# Designing a minibinder for bacterial ureidoglycolate hydrolase

The target is ureidoglycolate hydrolase, a bacterial enzyme of purine breakdown.

The target sequence, which may be a single domain of the protein, is: MQKFVLRCEPLTEENFSPFGYIVRDFAYVAPKLVIGEVVRNRMRVRRVKEVEWVSAHYDGEQIIFPCEPVPTIFVVAPPSERPSLKNFRAFLSEGEIGICLALGVWHTPPIPVDREHALYENAQGSQWHDHTFEFHLPSELNAILCVEYLRTENLSD

The 65-residue starting binder is: MSKSKLKIRYESLPTEPFDVTVDGMKFRIEPDDDGVTATIDDEDVELTKMQQLKLMLAIKKELDK

The predicted pose of the binder on its target:
């Protein structure tokens, strides 16, 4: 089984633009387009180093924002009928910003870095449960995604 | 009710109805209370997941103008 390693990139407007946009203040934003109505809740998410499942929502956008500052890895890939390992990117937030996922963007749950779990504000369409692609990397591609923290610039090759 | 309908919330409303086409299927997009309703004059239409994504993207593109 292939372990496909993702090195984290800085979470910036330019780097993230194919996948959506950065959210700097959760109180002032909502998903702009959803089937049904917007629902808001909190997600308790555990830190993981390996990911087997990726999802994409076709009912609307999804906002994910940390409830408290926590360094977070967001793993995403562009919309497609089937995800390709080579198209996954990992973005490291330093903890004070979140994201809005565009329609159809493949993603994992957010990955907290400095603690075993964290809470995230979530806003998405009310009909998300019935409008989600799910994809199991081990069974479909004989692979898993592995994420690594951003390291110091002097790491040896 | 011989039409297929989809109600879509959007934070702003268009001033006029418009059409979008997905894989040869033409949908009428009309403003309503807090978004739009997409309809097609064919009660037997069922979109695949990819077709629904394409429809949502086409609607968003028009609403963002």
């Amino acid at each position: 089984m292939q372990k496909f390693v993702l090195r984290c990139e800085p979470l910036t407007e330019e780097n993230f633009s194919p996948f959506g946009y950065i959210v700097r203040d959760f109180a002032y934003v909502a998903p702009k387009l959803v089937i049904g109505e917007v629902v808001r809740n909190r997600m308790r998410v555990r830190r993981v180093k390996e990911v087997e499942w990726v999802s994409a929502h076709y009912d609307g956008e999804q906002i994910i924002f940390p409830c408290e500052p926590v360094p977070t890895i967001f793993v995403v890939a562009p919309p497609s009928e089937r995800p390709s390992l080579k198209n996954f990117r990992a973005f490291l937030s330093e903890g004070e910003i979140g994201i809005c996922l565009a329609l159809g963007v493949w993603h994992t749950p957010p990955i907290p870095v400095d603690r075993e779990h964290a809470l995230y504000e979530n806003a998405q369409g009310s009909q998300w449960h019935d409008h989600t692609f799910e994809f199991h990397l081990p069974s479909e591609l004989n692979a898993i995604l592995c994420v690594e923290y951003l390291r110091t610039e002097n790491l040896s090759d | 009710m011989s039409k297929s309908k989809l109600k879509i919330r959007y934070e702003s409303l268009p001033t006029e109805p418009f059409d979008v086409t997905v894989d040869g299927m033409k949908f009428r997009i009309e403003p309503d209370d807090d978004g739009v309703t997409a309809t097609i004059d064919d009660e037997d239409v069922e979109l695949t997941k990819m077709q629904q994504l394409k429809l949502m993207l086409a609607i968003k593109k028009e609403l963002d103008k």

The site combines an exposed target strand around Leu33, Val34 and Ile35 with a neighbouring patch that includes Tyr58, Leu103 and Phe133. The binder's first strand pairs with the target strand, and its helix lies across the patch.

All structures and binding effects here are computed rather than measured, and they may be mistaken. Each variant is compared with the parent sequence, the best design up to that point.

## The binder's helix

Binder Met50 rests against target Glu81. Is the M50T variant a tighter or a looser binder?

Neither: predicted affinity is about the same, and the parent sequence stays. Thr50 still touches Glu81, although binder Leu53 loses contact with target Gly104. This spot seems not to need methionine's length.

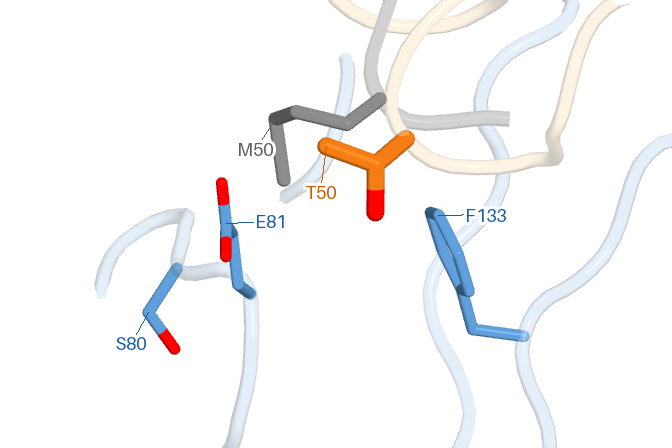
M50T beside target Ser80, Glu81 and Phe133, with the old side chain gray, the new one orange and the target's residues blue. Throughout, dashed lines are the polar contacts of just the one model drawn; the text goes by what most predictions agree on, which may be fewer bonds.

Binder Lys60 lies against target Leu33. How does K60E affect recognition of the target?

Predicted recognition improves, and this variant becomes the parent sequence. Glu60 keeps the Leu33 contact and adds one with target Leu103. The extra packing may help, but the gain is surprising because the new negative charge sits close to the target's own Glu61.

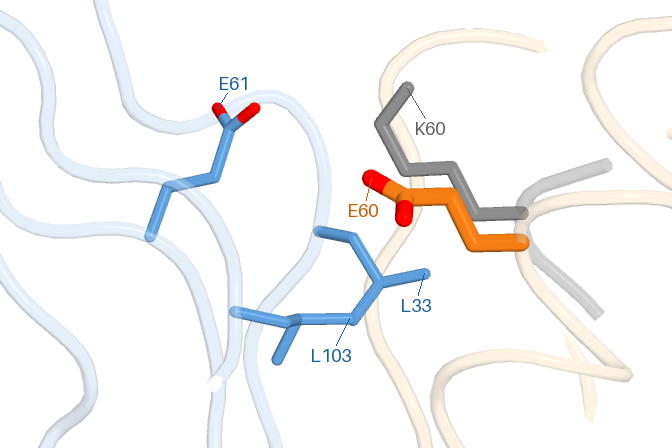
K60E with target Leu33, Glu61 and Leu103.

Binder Lys49 contacts target Tyr58 and Phe133 and hydrogen-bonds to the backbone of Thr132. Does K49P make it bind better?

No, it is predicted to bind worse, so the mutation is set aside. Pro49 still meets both aromatic rings but cannot donate the hydrogen bond, and binder Glu60 slips off target Leu103. Either loss could contribute.

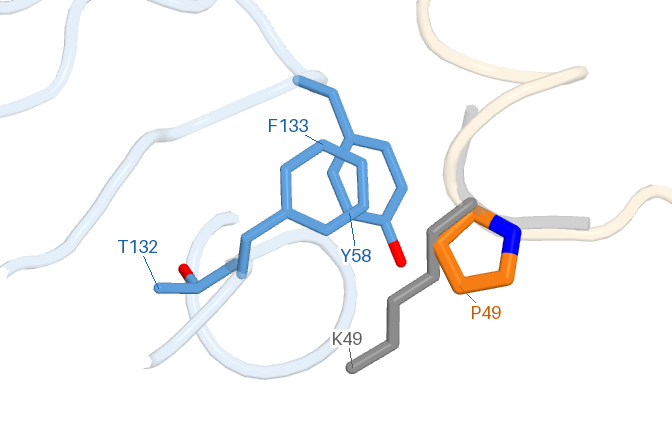
K49P with target Tyr58, Thr132 and Phe133.

Binder Ser4 has no steady target contact, and Asp64 only grazes target Lys32. Lys49 sits as before, while Leu53 touches target Tyr58, Leu103, Gly104 and Phe133. Do S4F, K49P, L53F and D64S together give a tighter or a looser binder?

The prediction is tighter, and all four mutations enter the parent sequence. Phe53 keeps the leucine's partners and also reaches target Pro79. Pro49 stays on the two rings, while Phe4 and Ser64 make no lasting contact.

A larger aromatic side chain plausibly fills this hydrophobic patch better, but no variant tests L53F alone. Since K49P is unfavorable by itself, the other mutations apparently offset its cost or change its setting.

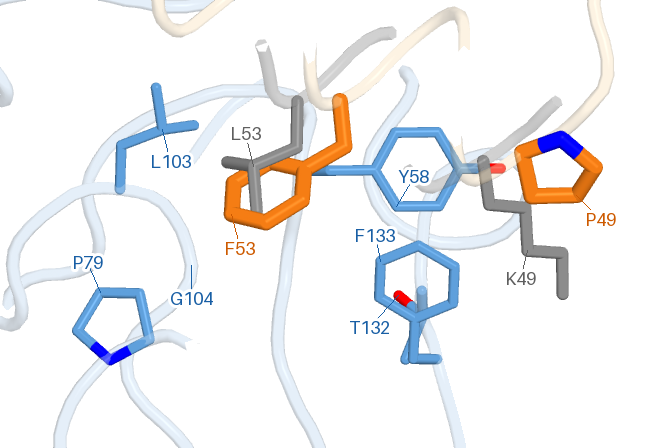
L53F and K49P with target Tyr58, Pro79, Leu103, Gly104, Thr132 and Phe133.

## The first strand and the loop after it

Binder Glu11 lies against target Lys32, and their backbones share a hydrogen bond. What does E11Q do to recognition?

Recognition suffers in the prediction, and Glu11 stays. Gln11 preserves both interactions, so the contacts do not explain the drop. Glutamine is similar in shape but neutral, which suggests that a negative charge near the lysine is useful.

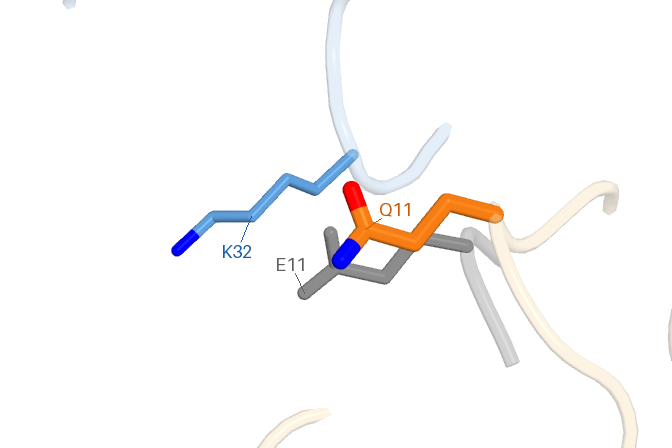
E11Q beside target Lys32.

Binder Ile8 sits against target Leu33. Does I8N improve binding?

No, predicted binding is far worse, and Ile8 is retained. The variant cannot be placed on the target with confidence. Asparagine is polar and less suited to strands than isoleucine, so it may weaken both the hydrophobic contact and the strand itself.

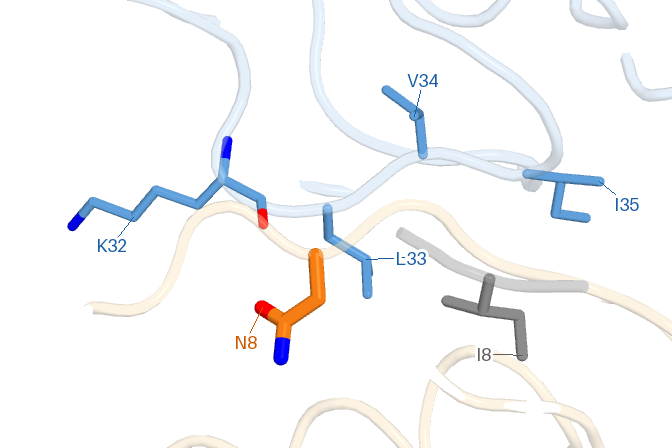
I8N laid onto the parent's pose, with target Lys32, Leu33, Val34 and Ile35.

Binder Tyr10 covers target Lys32 and Leu33. Is the Y10E variant tighter or looser?

It is predicted to be much looser and is dropped. Glu10 finds no steady partner, and the strand pairing shifts. Binder Lys7 trades its backbone hydrogen bond with target Gly36 for one with Val34 and forms a salt bridge with Glu37. Binder Arg9 loses its hold on Val34, while Leu6 picks up target Leu33.

The tyrosine ring probably helps keep the strands aligned, and a nearby lysine is not enough to make glutamate a good substitute.

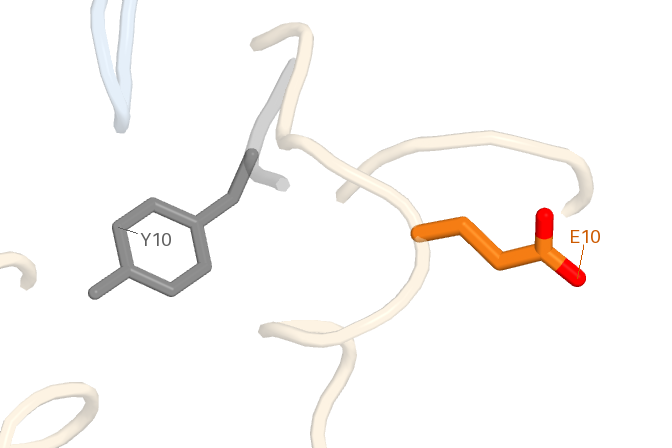
Y10E with the parent binder laid onto the new pose, where no target residue is close enough to be drawn.

## The far end of the helix

Binder Glu60 touches target Leu33 and Leu103, close to Glu61. How does the reversal E60K affect recognition?

Modelled recognition suffers, so Glu60 remains. Lys60 touches only Leu33, and binder Ile8 loses its contact with that leucine. Glutamate thus beats lysine in two backgrounds, although the neighbouring target charge would suggest the opposite.

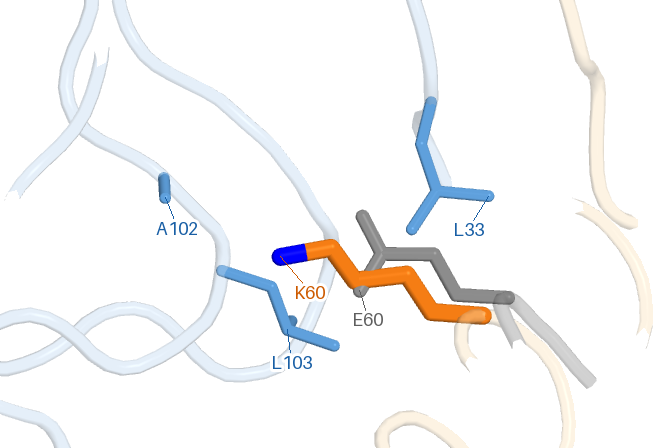
E60K with target Leu33, Ala102 and Leu103.

With the same glutamate against those two target leucines, does E60M make the binder any better?

No, binding is expected to fall sharply, and the parent sequence is unchanged. Met60 touches Leu33 but, like lysine, misses Leu103. Removing the like charge and adding a hydrophobic side chain might seem helpful here, and one lost contact hardly explains so large a drop.

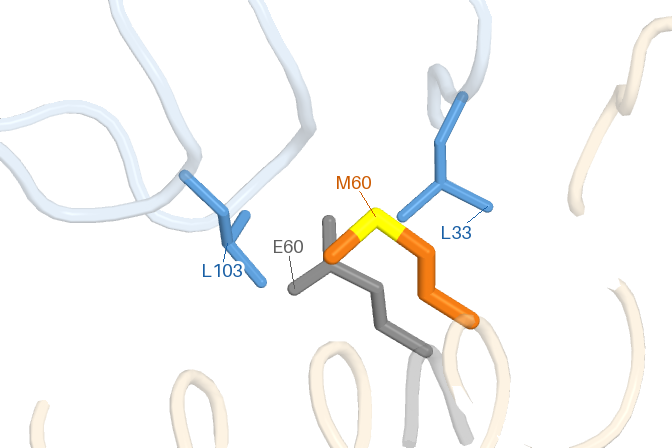
E60M with target Leu33 and Leu103.

Binder Leu63 only brushes target Leu33. Does L63G tighten or loosen binding?

It loosens predicted binding greatly, and Leu63 is kept. Gly63 makes no steady contact, and binder Tyr10 comes away from target Lys32. Glycine destabilizes helices and leaves a gap where a leucine stood, so the damage may lie in the binder's own structure.

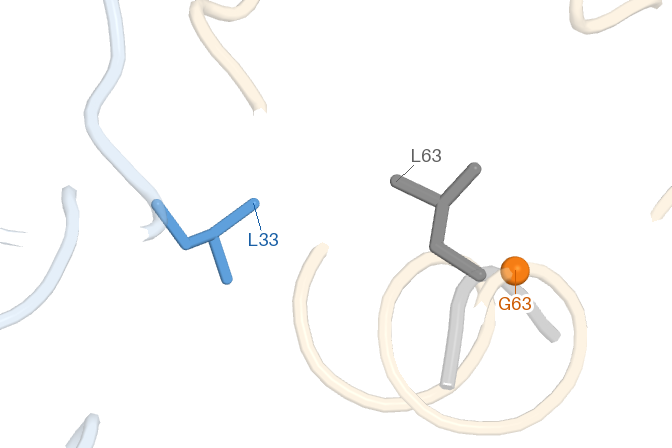
L63G near target Leu33.

## Across the strand and helix

Binder Glu11 pairs with target Lys32, and Pro49 meets Tyr58 and Phe133. Binder Phe53 fills the patch from target Tyr58 to Leu103, while Met56 touches Leu33, Ile35 and Leu103. What do E11N, P49L, F53W and M56E together do to recognition?

Predicted recognition suffers badly, and none is adopted. No reliable pose emerges. Glu56 would put a charge among hydrophobic residues, Trp53 may be too bulky, and Asn11 removes the charge near Lys32, but these effects cannot be separated.

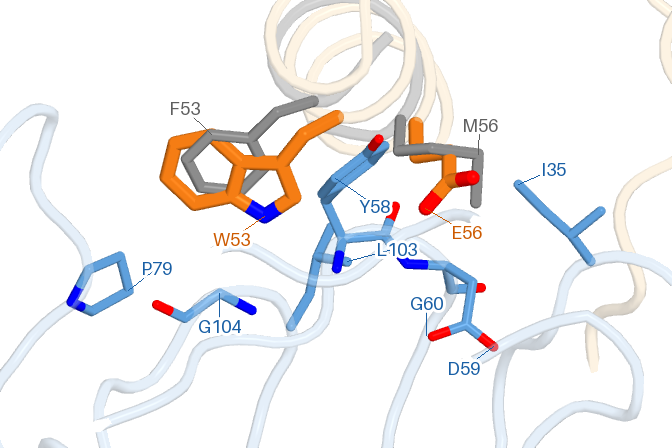
F53W and M56E laid onto the parent's pose, with target Ile35, Tyr58, Asp59, Gly60, Pro79, Leu103 and Gly104.

Binder Arg9 touches target Val34, hydrogen-bonds to it backbone to backbone, and forms a salt bridge with Glu37. Does R9H improve binding?

Yes, predicted binding goes up, and His9 joins the parent sequence. It keeps both Val34 interactions and gives up the salt bridge, but gains contact with target Val38. A compact ring against two valines may be worth more than an exposed charge pair.

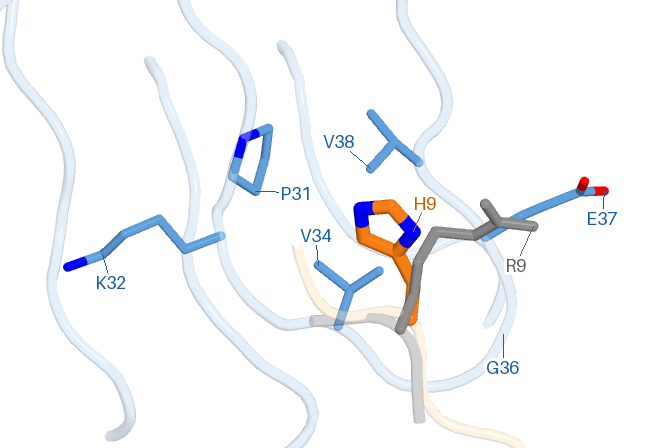
R9H with target Pro31, Lys32, Val34, Gly36, Glu37 and Val38.

Binder His9 now lies on those valines, and Met50 touches target Glu81 and Phe133. Binder Met56 and Glu60 both meet target Leu33 and Leu103, with Met56 also on Ile35. Is a variant with H9R, M50S, M56F and E60K tighter or looser?

It is far looser by prediction, so the parent sequence stands. Its position on the target is uncertain. Two mutations undo earlier gains, Ser50 offers less surface, and rigid Phe56 may fit poorly where a flexible methionine sat. No single one can be blamed.

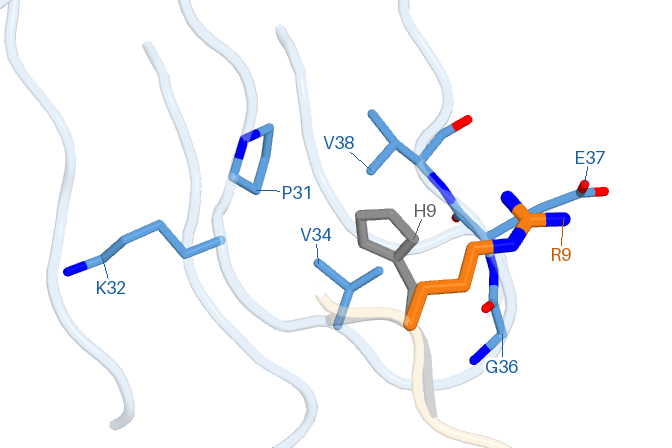
H9R laid onto the parent's pose, with target Pro31, Lys32, Val34, Gly36, Glu37 and Val38.

## The edges of the interface

Binder Lys5 has no lasting contact with the target. How does K5L affect recognition?

Computed recognition declines, and Lys5 stays. Leu5 makes no steady contact either, though binder Glu60 loses target Leu103. The local contacts offer no explanation, so the effect may be indirect.

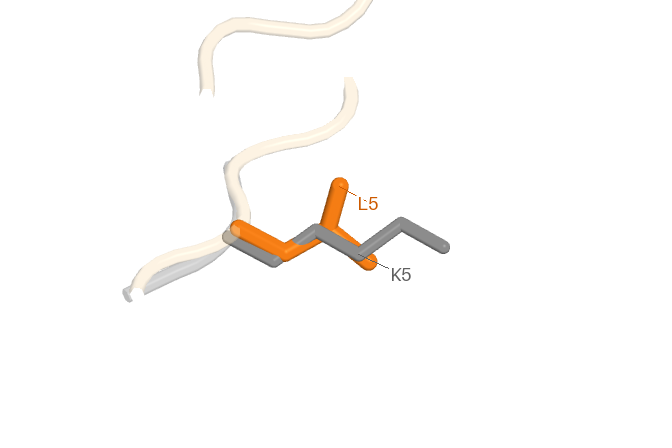
K5L, with no target residue near enough to be drawn.

Binder Glu11 still lies against target Lys32 and bonds to its backbone. Does E11R make it bind better?

No, it is predicted to bind much worse and is discarded. Arg11 has no steady contact, binder Lys7 loses its backbone bond to target Gly36, and binder Glu60 leaves target Leu103. Repulsion from Lys32 is a likely cause, since negative glutamate does best here, neutral glutamine worse and positive arginine far worse.

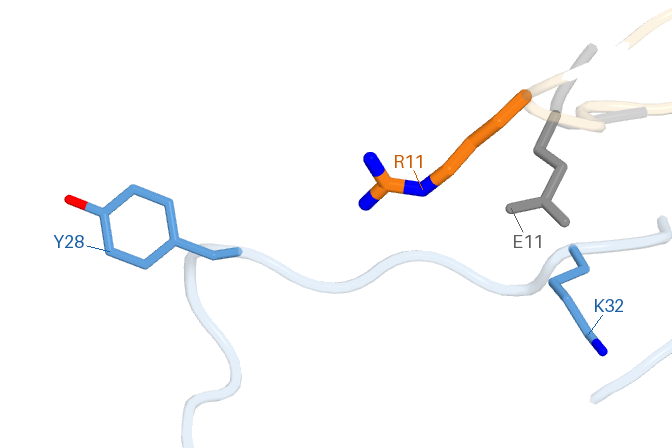
E11R with target Tyr28 and Lys32.

Binder Gln52 rests on target Tyr58 and hydrogen-bonds to His131. Is the Q52V variant tighter or looser?

It is tighter in the prediction and becomes the parent sequence. Val52 keeps the Tyr58 contact without the hydrogen bond. No new contact accounts for the gain, though a small hydrophobic side chain may sit against the ring at less cost than a flexible polar one.

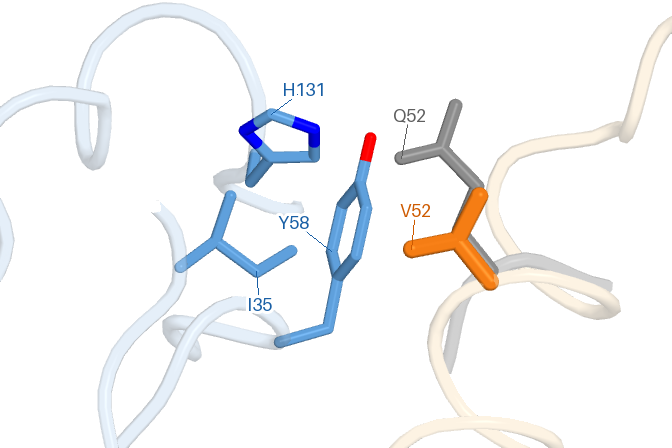
Q52V with target Ile35, Tyr58 and His131.

## The whole interface

The best design overall carries S4F, R9H, K49P, Q52V, L53F, K60E and D64S. It is predicted to bind far better than the starting binder, with a confidently modelled interface.

Its sequence is: MSKFKLKIHYESLPTEPFDVTVDGMKFRIEPDDDGVTATIDDEDVELTPMQVFKLMLAIEKELSK

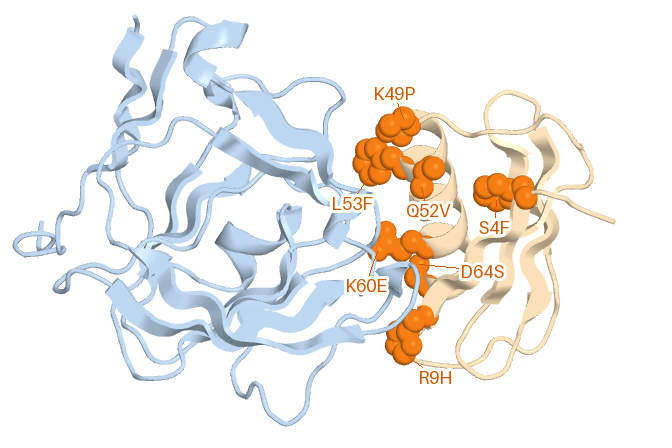
The final complex, with the target pale blue, the binder pale orange and the side chains that differ from the start as orange spheres.

What does this target want from a binder?

The predictions favor a strand whose positions 7, 9 and 11 make backbone hydrogen bonds to target Gly36, Val34 and Lys32. Between them, hydrophobic Ile8 and aromatic Tyr10 cover target Leu33, with Leu6 on target Ile35. Histidine is preferred to arginine at binder position 9, and a negative charge is favored at 11.

On the helix, they favor a largely hydrophobic face. Binder Pro49, Val52 and Phe53 gather around target Tyr58, while Met56 and Leu57 cover target Leu103. Pro49 and Phe53 are supported only as part of a group of mutations, and position 50 tolerates threonine. Glutamate is the best residue tried at 60, for unclear reasons, as its contact with target Leu103 is absent from the final model.

The predictions argue against asparagine at binder position 8, glutamate at 10, loss or reversal of the charge at 11, and lysine or methionine at 60. Both variants that replace Met56 fare badly, though each has other mutations. Binder Lys5 and Leu63 also appear worth keeping, despite having little or no contact with the target.